Scientist: The target is a bacterial YgiT-type zinc finger domain-containing protein: MDCFHCKSKMVKGMAPFSADRNGYHISWESIPAWVCPQCGEVYFEEDEVNHIQKALEKIDLETVALTSGTASR

The starting binder is a nanobody: DVQLVESGGGLVQAGGSLRLSCAASGFIFQVYVMYWGRQAPGKGREWVSGISLSGGHAAYASSVKGRFTISRDNAKNTLYLQMNNLKPEDTALYYCAKASLKYPSEPDYWGQGTQVTVSS

Structure prediction before any mutation:
């Protein structure tokens, strides 16, 4: 995998992921990722992104339920 | 479903400015490289600008460098293009694009576009 900015070959490692969502903030401190050794940009693979997406979708639904369904307009 | 919806286009005089927005939904916006492209009437698509996941690195076509600024707000799932000192040659349909995860240099989805028309 090549870095968007540097065009250099990326190195497999671990990186944090965090997101600010409507009604909550979530982070994982250590997720498998590609890291650019020159600029430090982080790229996640499909498997990791799919797990994150499923988790966020579930938490979004529960957040709406907790706040009486006023989210998502 | 992946959606990219561009807005902010319009008619502007040469030397003027516009700010384009691209609202993203149906995917985790913050983990993708994003692009702006344009297509003038009767011409092929032209790459305009790209931005890294964090927004920390941007690249520009030589024809727009110094005049256009790409940015992103990952909390709002929105991509922006600030276009300054517009020229008639900038007249085009402007569209945002999402890169693939595996090949960040290769767009795999494009929006419908927003028209920018620059009069002299």

Where do they meet?

Colleague: The structures and binding outcomes here all come from computation, with nothing measured. Numbering is sequential along each chain, without an antibody scheme.

In the binder's CDR1, I28, Q30 and V31 gather around target F17, while V33 and Y35 lie against target F4. In CDR2, S52 and S54 hydrogen-bond to target E41, and H57 rests on target H5, C39 and E41. In CDR3, L101 meets target E46 and V49, and P104 shares target Y43 with binder V33 and L53.

Scientist: What does the first step, S54N with P104V, do?

Colleague: Predicted binding is reduced. The changes replace a hydroxyl bonded to target E41 and a rigid ring against target Y43. The variant has no reliable pose, so its new contacts are unknown.

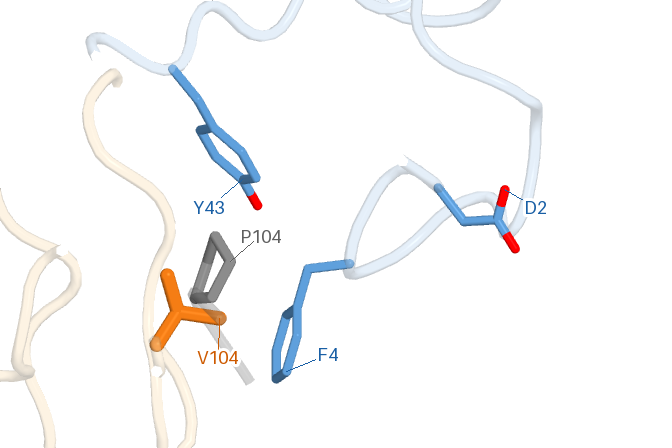
P104V near target D2, F4 and Y43, with the old side chain gray, the new one orange and target residues blue. Dashes in these pictures mark polar contacts in a single prediction; the text follows the consensus of the predictions, so the two can differ.

Scientist: And S52Q with P104A?

Colleague: The predicted effect is negative, and the placement is again uncertain. Glutamine may be too long to reproduce serine's bond to target E41, or CDR3 may miss its proline.

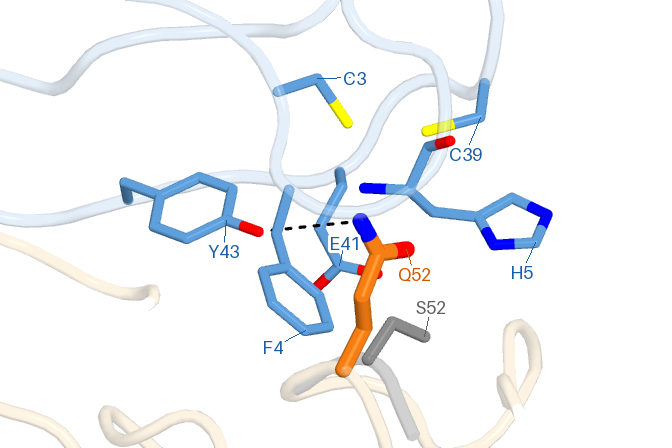
S52Q beside target F4, H5 and E41.

Scientist: What about Y35R and L53Y?

Colleague: They are predicted to be deleterious. No dependable pose emerges, but a charge beside the nonpolar ring of target F4 could be costly, as could extra bulk against target Y43.

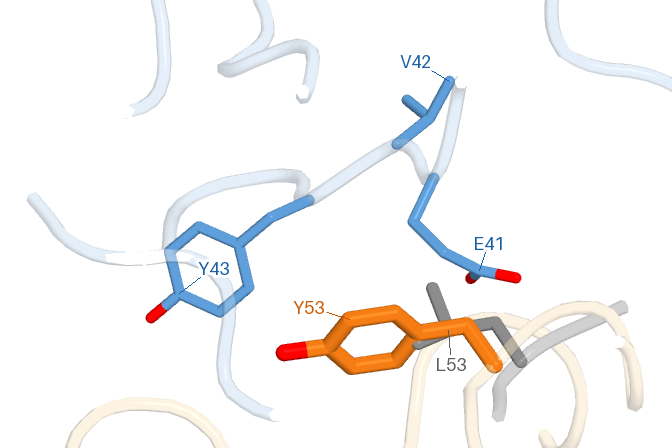
L53Y with target E41, V42 and Y43.

Scientist: How do I28W and S52I fare?

Colleague: Predicted binding is greatly reduced. Isoleucine lacks the hydroxyl that bonded to target E41, and tryptophan may crowd the spot I28 occupied against target F17, I52 and Q53. Without a trustworthy structure, both explanations are tentative.

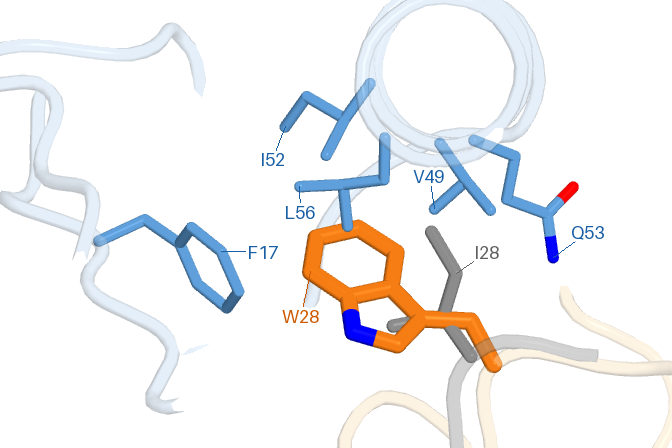
I28W among target F17, I52 and Q53.

Scientist: Suppose the changes are V31L and L101N.

Colleague: The predicted effect is negative. L31 keeps target F17 and trades V49 for F44 and I52, while binder I28 loses F17 and I52, suggesting that the neighbors compete for space. Polar N101 keeps target E46 but gives up V49. Binder Y35 also leaves target F4, and new CDR2 contacts apparently fail to compensate.

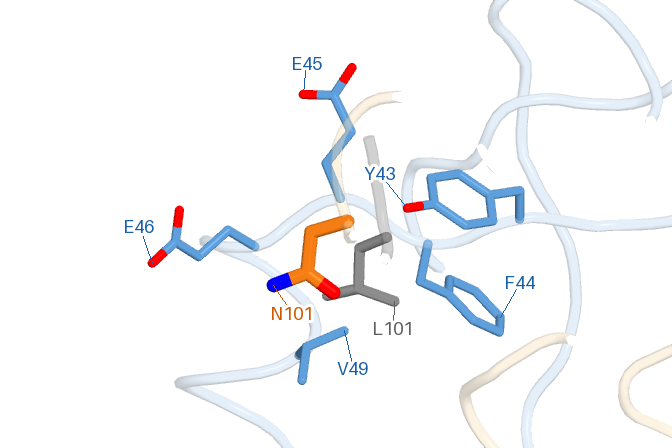
L101N near target E46 and V49.

Scientist: What happens with I28L and A99G?

Colleague: Predicted binding is improved, and this becomes the baseline. L28 stays on hydrophobic target F17 and I52 but drops Q53. Position 99, in CDR3, has no steady contact before or after. The contacts don't explain the gain or show which change supplies it.

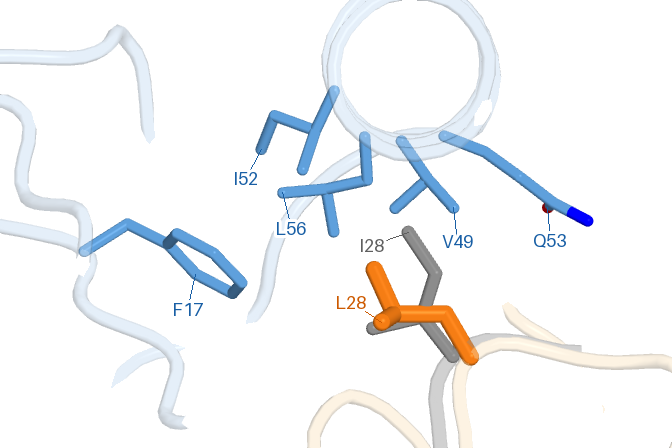
I28L with target F17, I52 and Q53.

Scientist: How about V33D and L101D?

Colleague: They are predicted to be strongly deleterious. D33 gains a hydrogen bond to target Y43 but loses F4. D101 loses target V49 and puts a negative charge near E46. Repulsion and lost nonpolar packing probably outweigh the new bond.

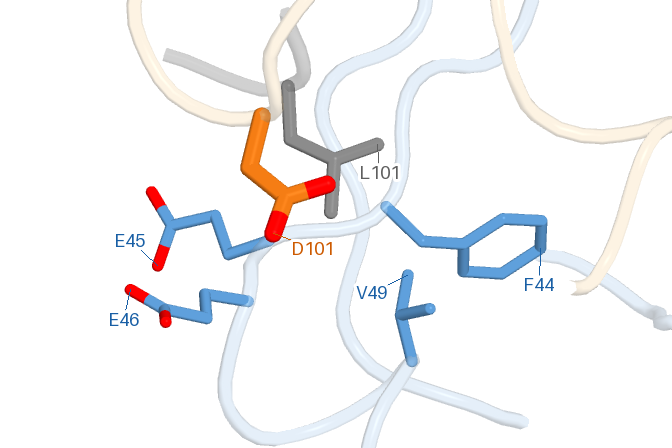
L101D beside target E45, E46 and V49.

Scientist: And L53P with H57L, both in CDR2?

Colleague: The predicted effect is positive, so both enter the baseline. P53 still lies against target Y43, and L57 retains target H5 and C39 while releasing E41. Proline might steady the loop, though this step doesn't separate the two changes.

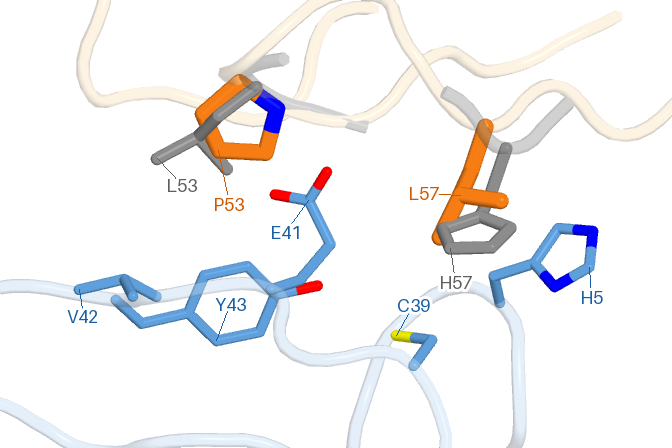
H57L and L53P near target H5, C39, E41 and Y43.

Scientist: What comes of V31M, V33L and G50I?

Colleague: Predicted binding is sharply reduced. In the baseline, V31 meets target F17, F44 and V49, V33 meets target F4 and Y43, and CDR2's G50 grazes F4. Enlarging all three may overfill the interface, but the variant cannot be placed reliably.

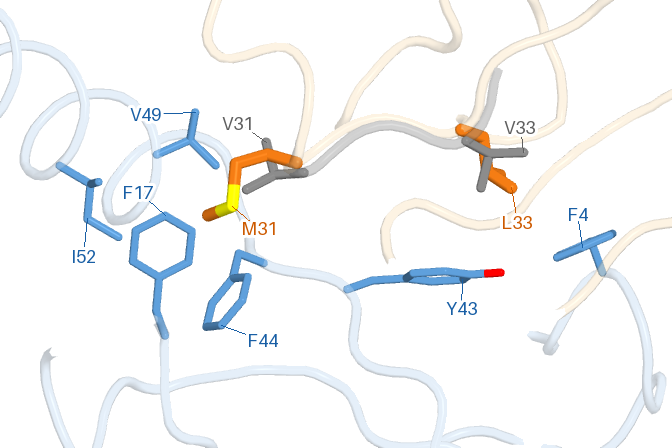
V31M and V33L among target F4, F17, Y43 and F44.

Scientist: Take P53G, L57R and L101G.

Colleague: The predicted effect is strongly negative. G53 loses target Y43 and only brushes E41, while G101 loses target V49 and hardly reaches E46. R57 touches target H5 and hydrogen-bonds to the C39 backbone. The glycines plausibly cost packing and loosen their loops.

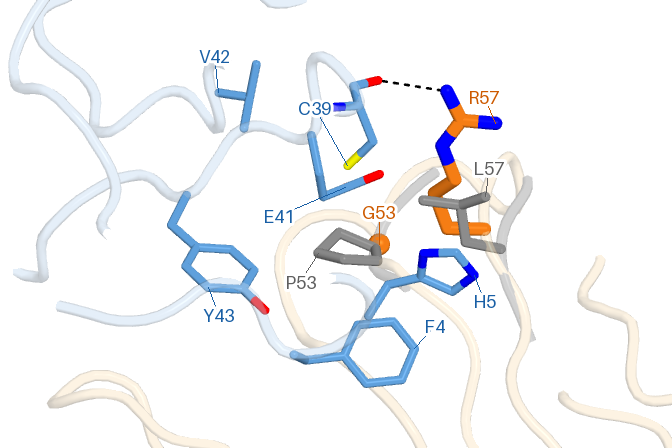
L57R and P53G with target H5, C39, E41 and Y43.

Scientist: What about G50M, G56N and A58H in CDR2?

Colleague: That step is predicted to be deleterious. M50 now presses on target F4, but binder Y35 loses that ring, and binder P104 loses target Y43. N56 gives up a faint contact with target E41, and H58 lacks alanine's backbone hydrogen bond to target H5. The added bulk seems to displace existing contacts.

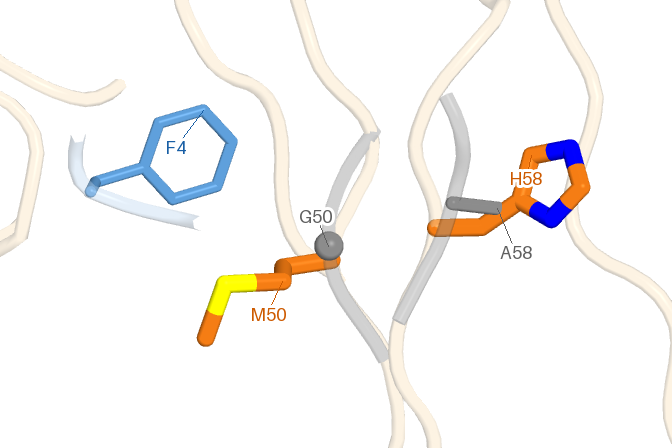
G50M and A58H with target F4.

Scientist: What do V33T, L57H and D108A do?

Colleague: They are predicted to be beneficial, and all carry forward. T33, similar to valine in shape, keeps target F4 but loses Y43. The restored H57 meets target H5 and C39, as leucine did, and binder P53 gains target E41. Position 108, in CDR3, makes no steady contact either way. Removing its charge might help near an acidic target surface, but no single change can be credited.

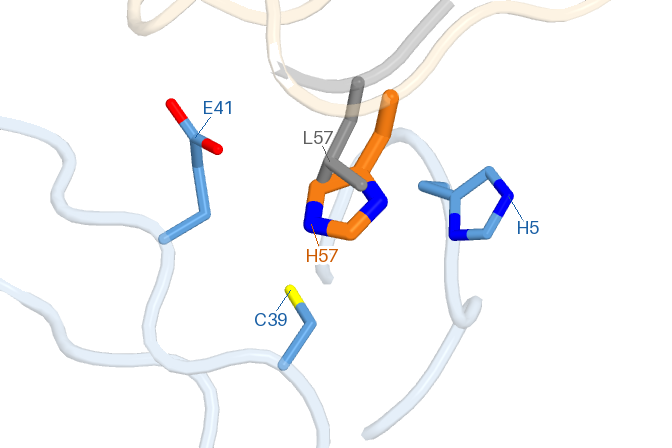
L57H beside target H5, C39 and E41.

Scientist: And L28W with P53R?

Colleague: Predicted binding is much reduced, with no settled pose. L28 fitted against target F17, V49 and I52, and P53 against target E41 and Y43. Both replacements may be too large, even though arginine could in principle pair with E41.

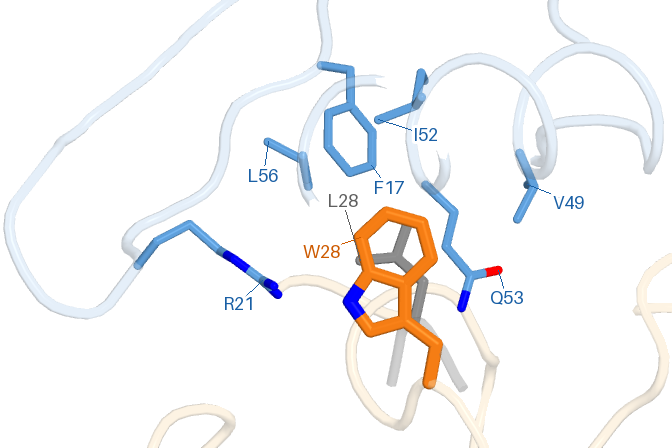
L28W among target F17, V49 and I52.

Scientist: How does the design respond to Q30M, S52K and S105M?

Colleague: The predicted effect is very negative. Q30 touched target F17 and A19 and hydrogen-bonded to the S18 backbone, a polar role that methionine suits poorly. Lysine may overshoot target E41, where serine fitted. S105, in CDR3, only skimmed the target's N-terminal loop. The new arrangement is too uncertain to assign blame.

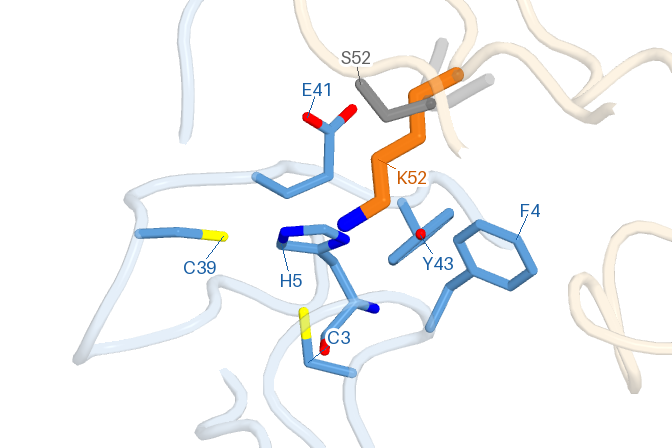
S52K near target F4, H5 and E41.

Scientist: What follows from F27N and S105I?

Colleague: They are predicted to be highly deleterious. N27, in CDR1, goes from grazing target Q53 to packing there and hydrogen-bonding to R21, and I105 reaches target M1 and Y43. However, binder V31 loses target F44, and binder P104 loses target Y43. The displaced contacts may be worth more than the new ones.

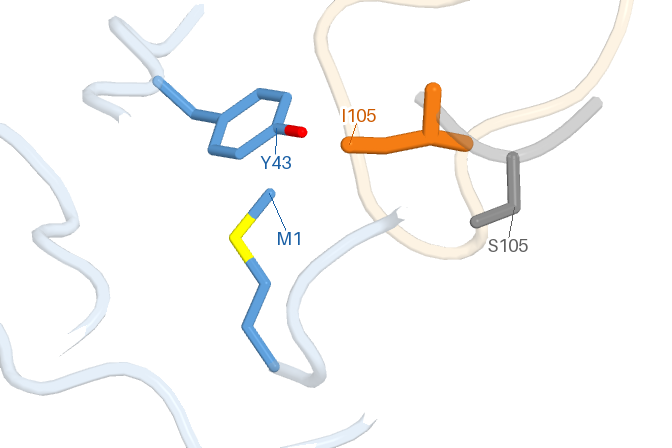
S105I near target M1 and Y43, with the old binder laid onto the new pose.

Scientist: What about F27L with V31K?

Colleague: Predicted binding is greatly reduced. F27 had only a glancing contact with target Q53, whereas V31 sat among target F17, F44 and V49. Burying lysine's charge there is a likely penalty, though no reliable pose confirms it.

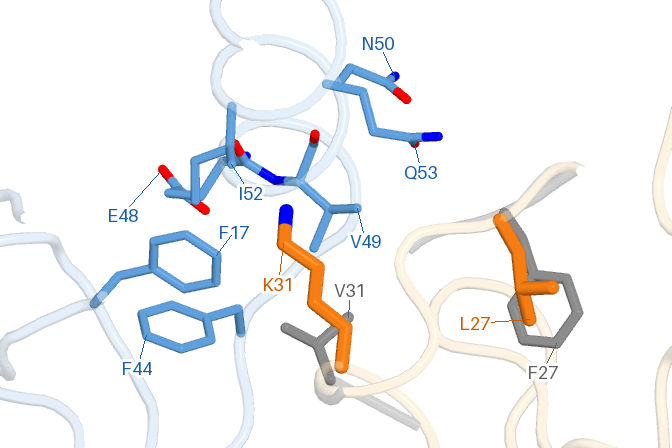
V31K and F27L near target F17, F44, V49 and Q53, with the variant laid onto the earlier design's pose.

Scientist: And H57R with S105T?

Colleague: The pair is predicted to be about neutral, so the baseline stays. R57 preserves packing against target H5 and C39, and T105 remains at the fringe, near target D2, C3 and F4. Both positions appear to tolerate these substitutes.

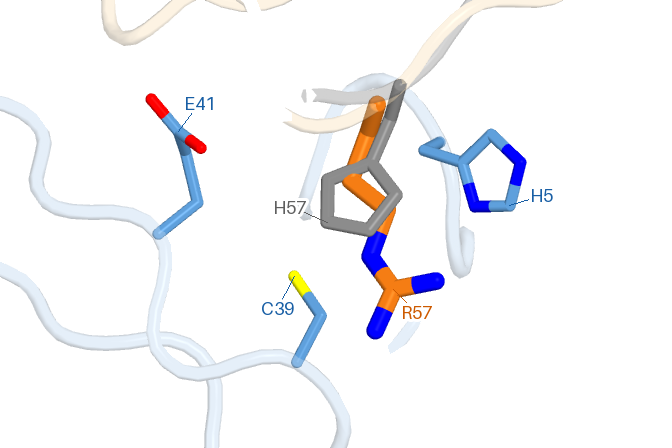
H57R with target H5, C39 and E41.

Scientist: How do T33Y and H57S turn out?

Colleague: The predicted effect is strongly negative. Y33 keeps target F4 and adds Y43, which also gains hydrogen bonds from the CDR3 backbone. Yet the short S57 loses target C39, and binder L28, V31 and P53 lose target V49, F44 and E41, respectively. The large ring may shift the binder away from those contacts.

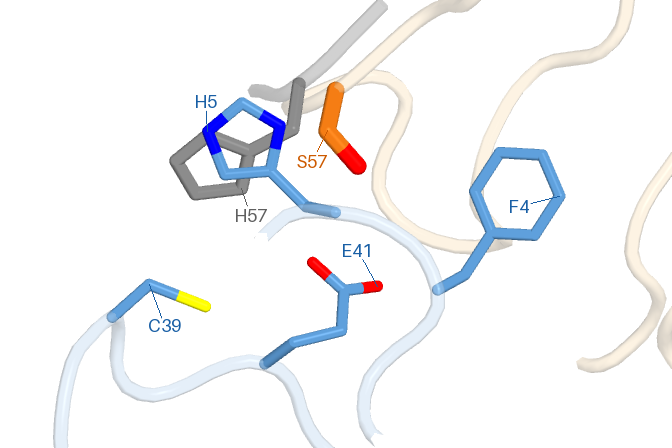
H57S beside target F4, H5, C39 and E41.

Scientist: Which design is best overall?

Colleague: The one carrying I28L, V33T, L53P, A99G and D108A, with position 57 back at histidine. Its predicted binding is greatly improved over the start, and its interface is modelled with confidence: DVQLVESGGGLVQAGGSLRLSCAASGFLFQVYTMYWGRQAPGKGREWVSGISPSGGHAAYASSVKGRFTISRDNAKNTLYLQMNNLKPEDTALYYCAKGSLKYPSEPAYWGQGTQVTVSS

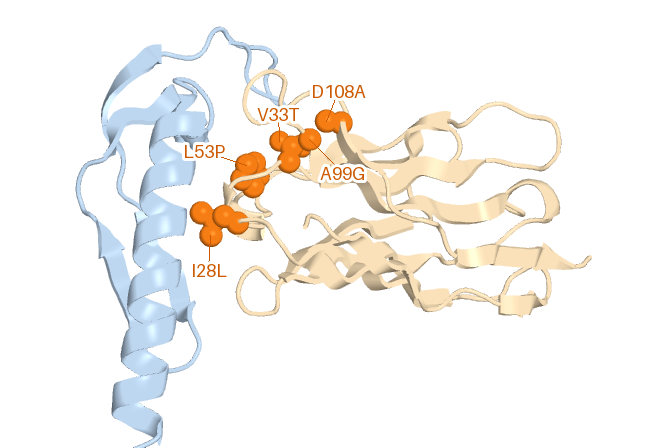
The final complex, with the target pale blue, the binder pale orange and side chains that differ from the start as orange spheres.

Scientist: So what does this target want from a binder?

Colleague: The predictions favor modest aliphatic side chains on the patch formed by target F17, F44, V49 and I52: binder L28, V31 and L101, with Q30 bonding to the target backbone alongside. Target E41 suits the small hydroxyls of binder S52 and S54. Target F4 takes compact T33 and aromatic Y35, and target Y43 takes the rings of P53 and P104. Binder position 57 is more permissive, with histidine, leucine or arginine able to span target H5 and C39.

The predictions disfavor charge on the hydrophobic patch, an acid near target E46, glycine in place of packing residues, and extra bulk at binder positions 28, 31, 33, 50 and 52. Because the changes came in groups, these preferences are inferences, but they point toward preserving the existing close fit over adding contacts that disturb it.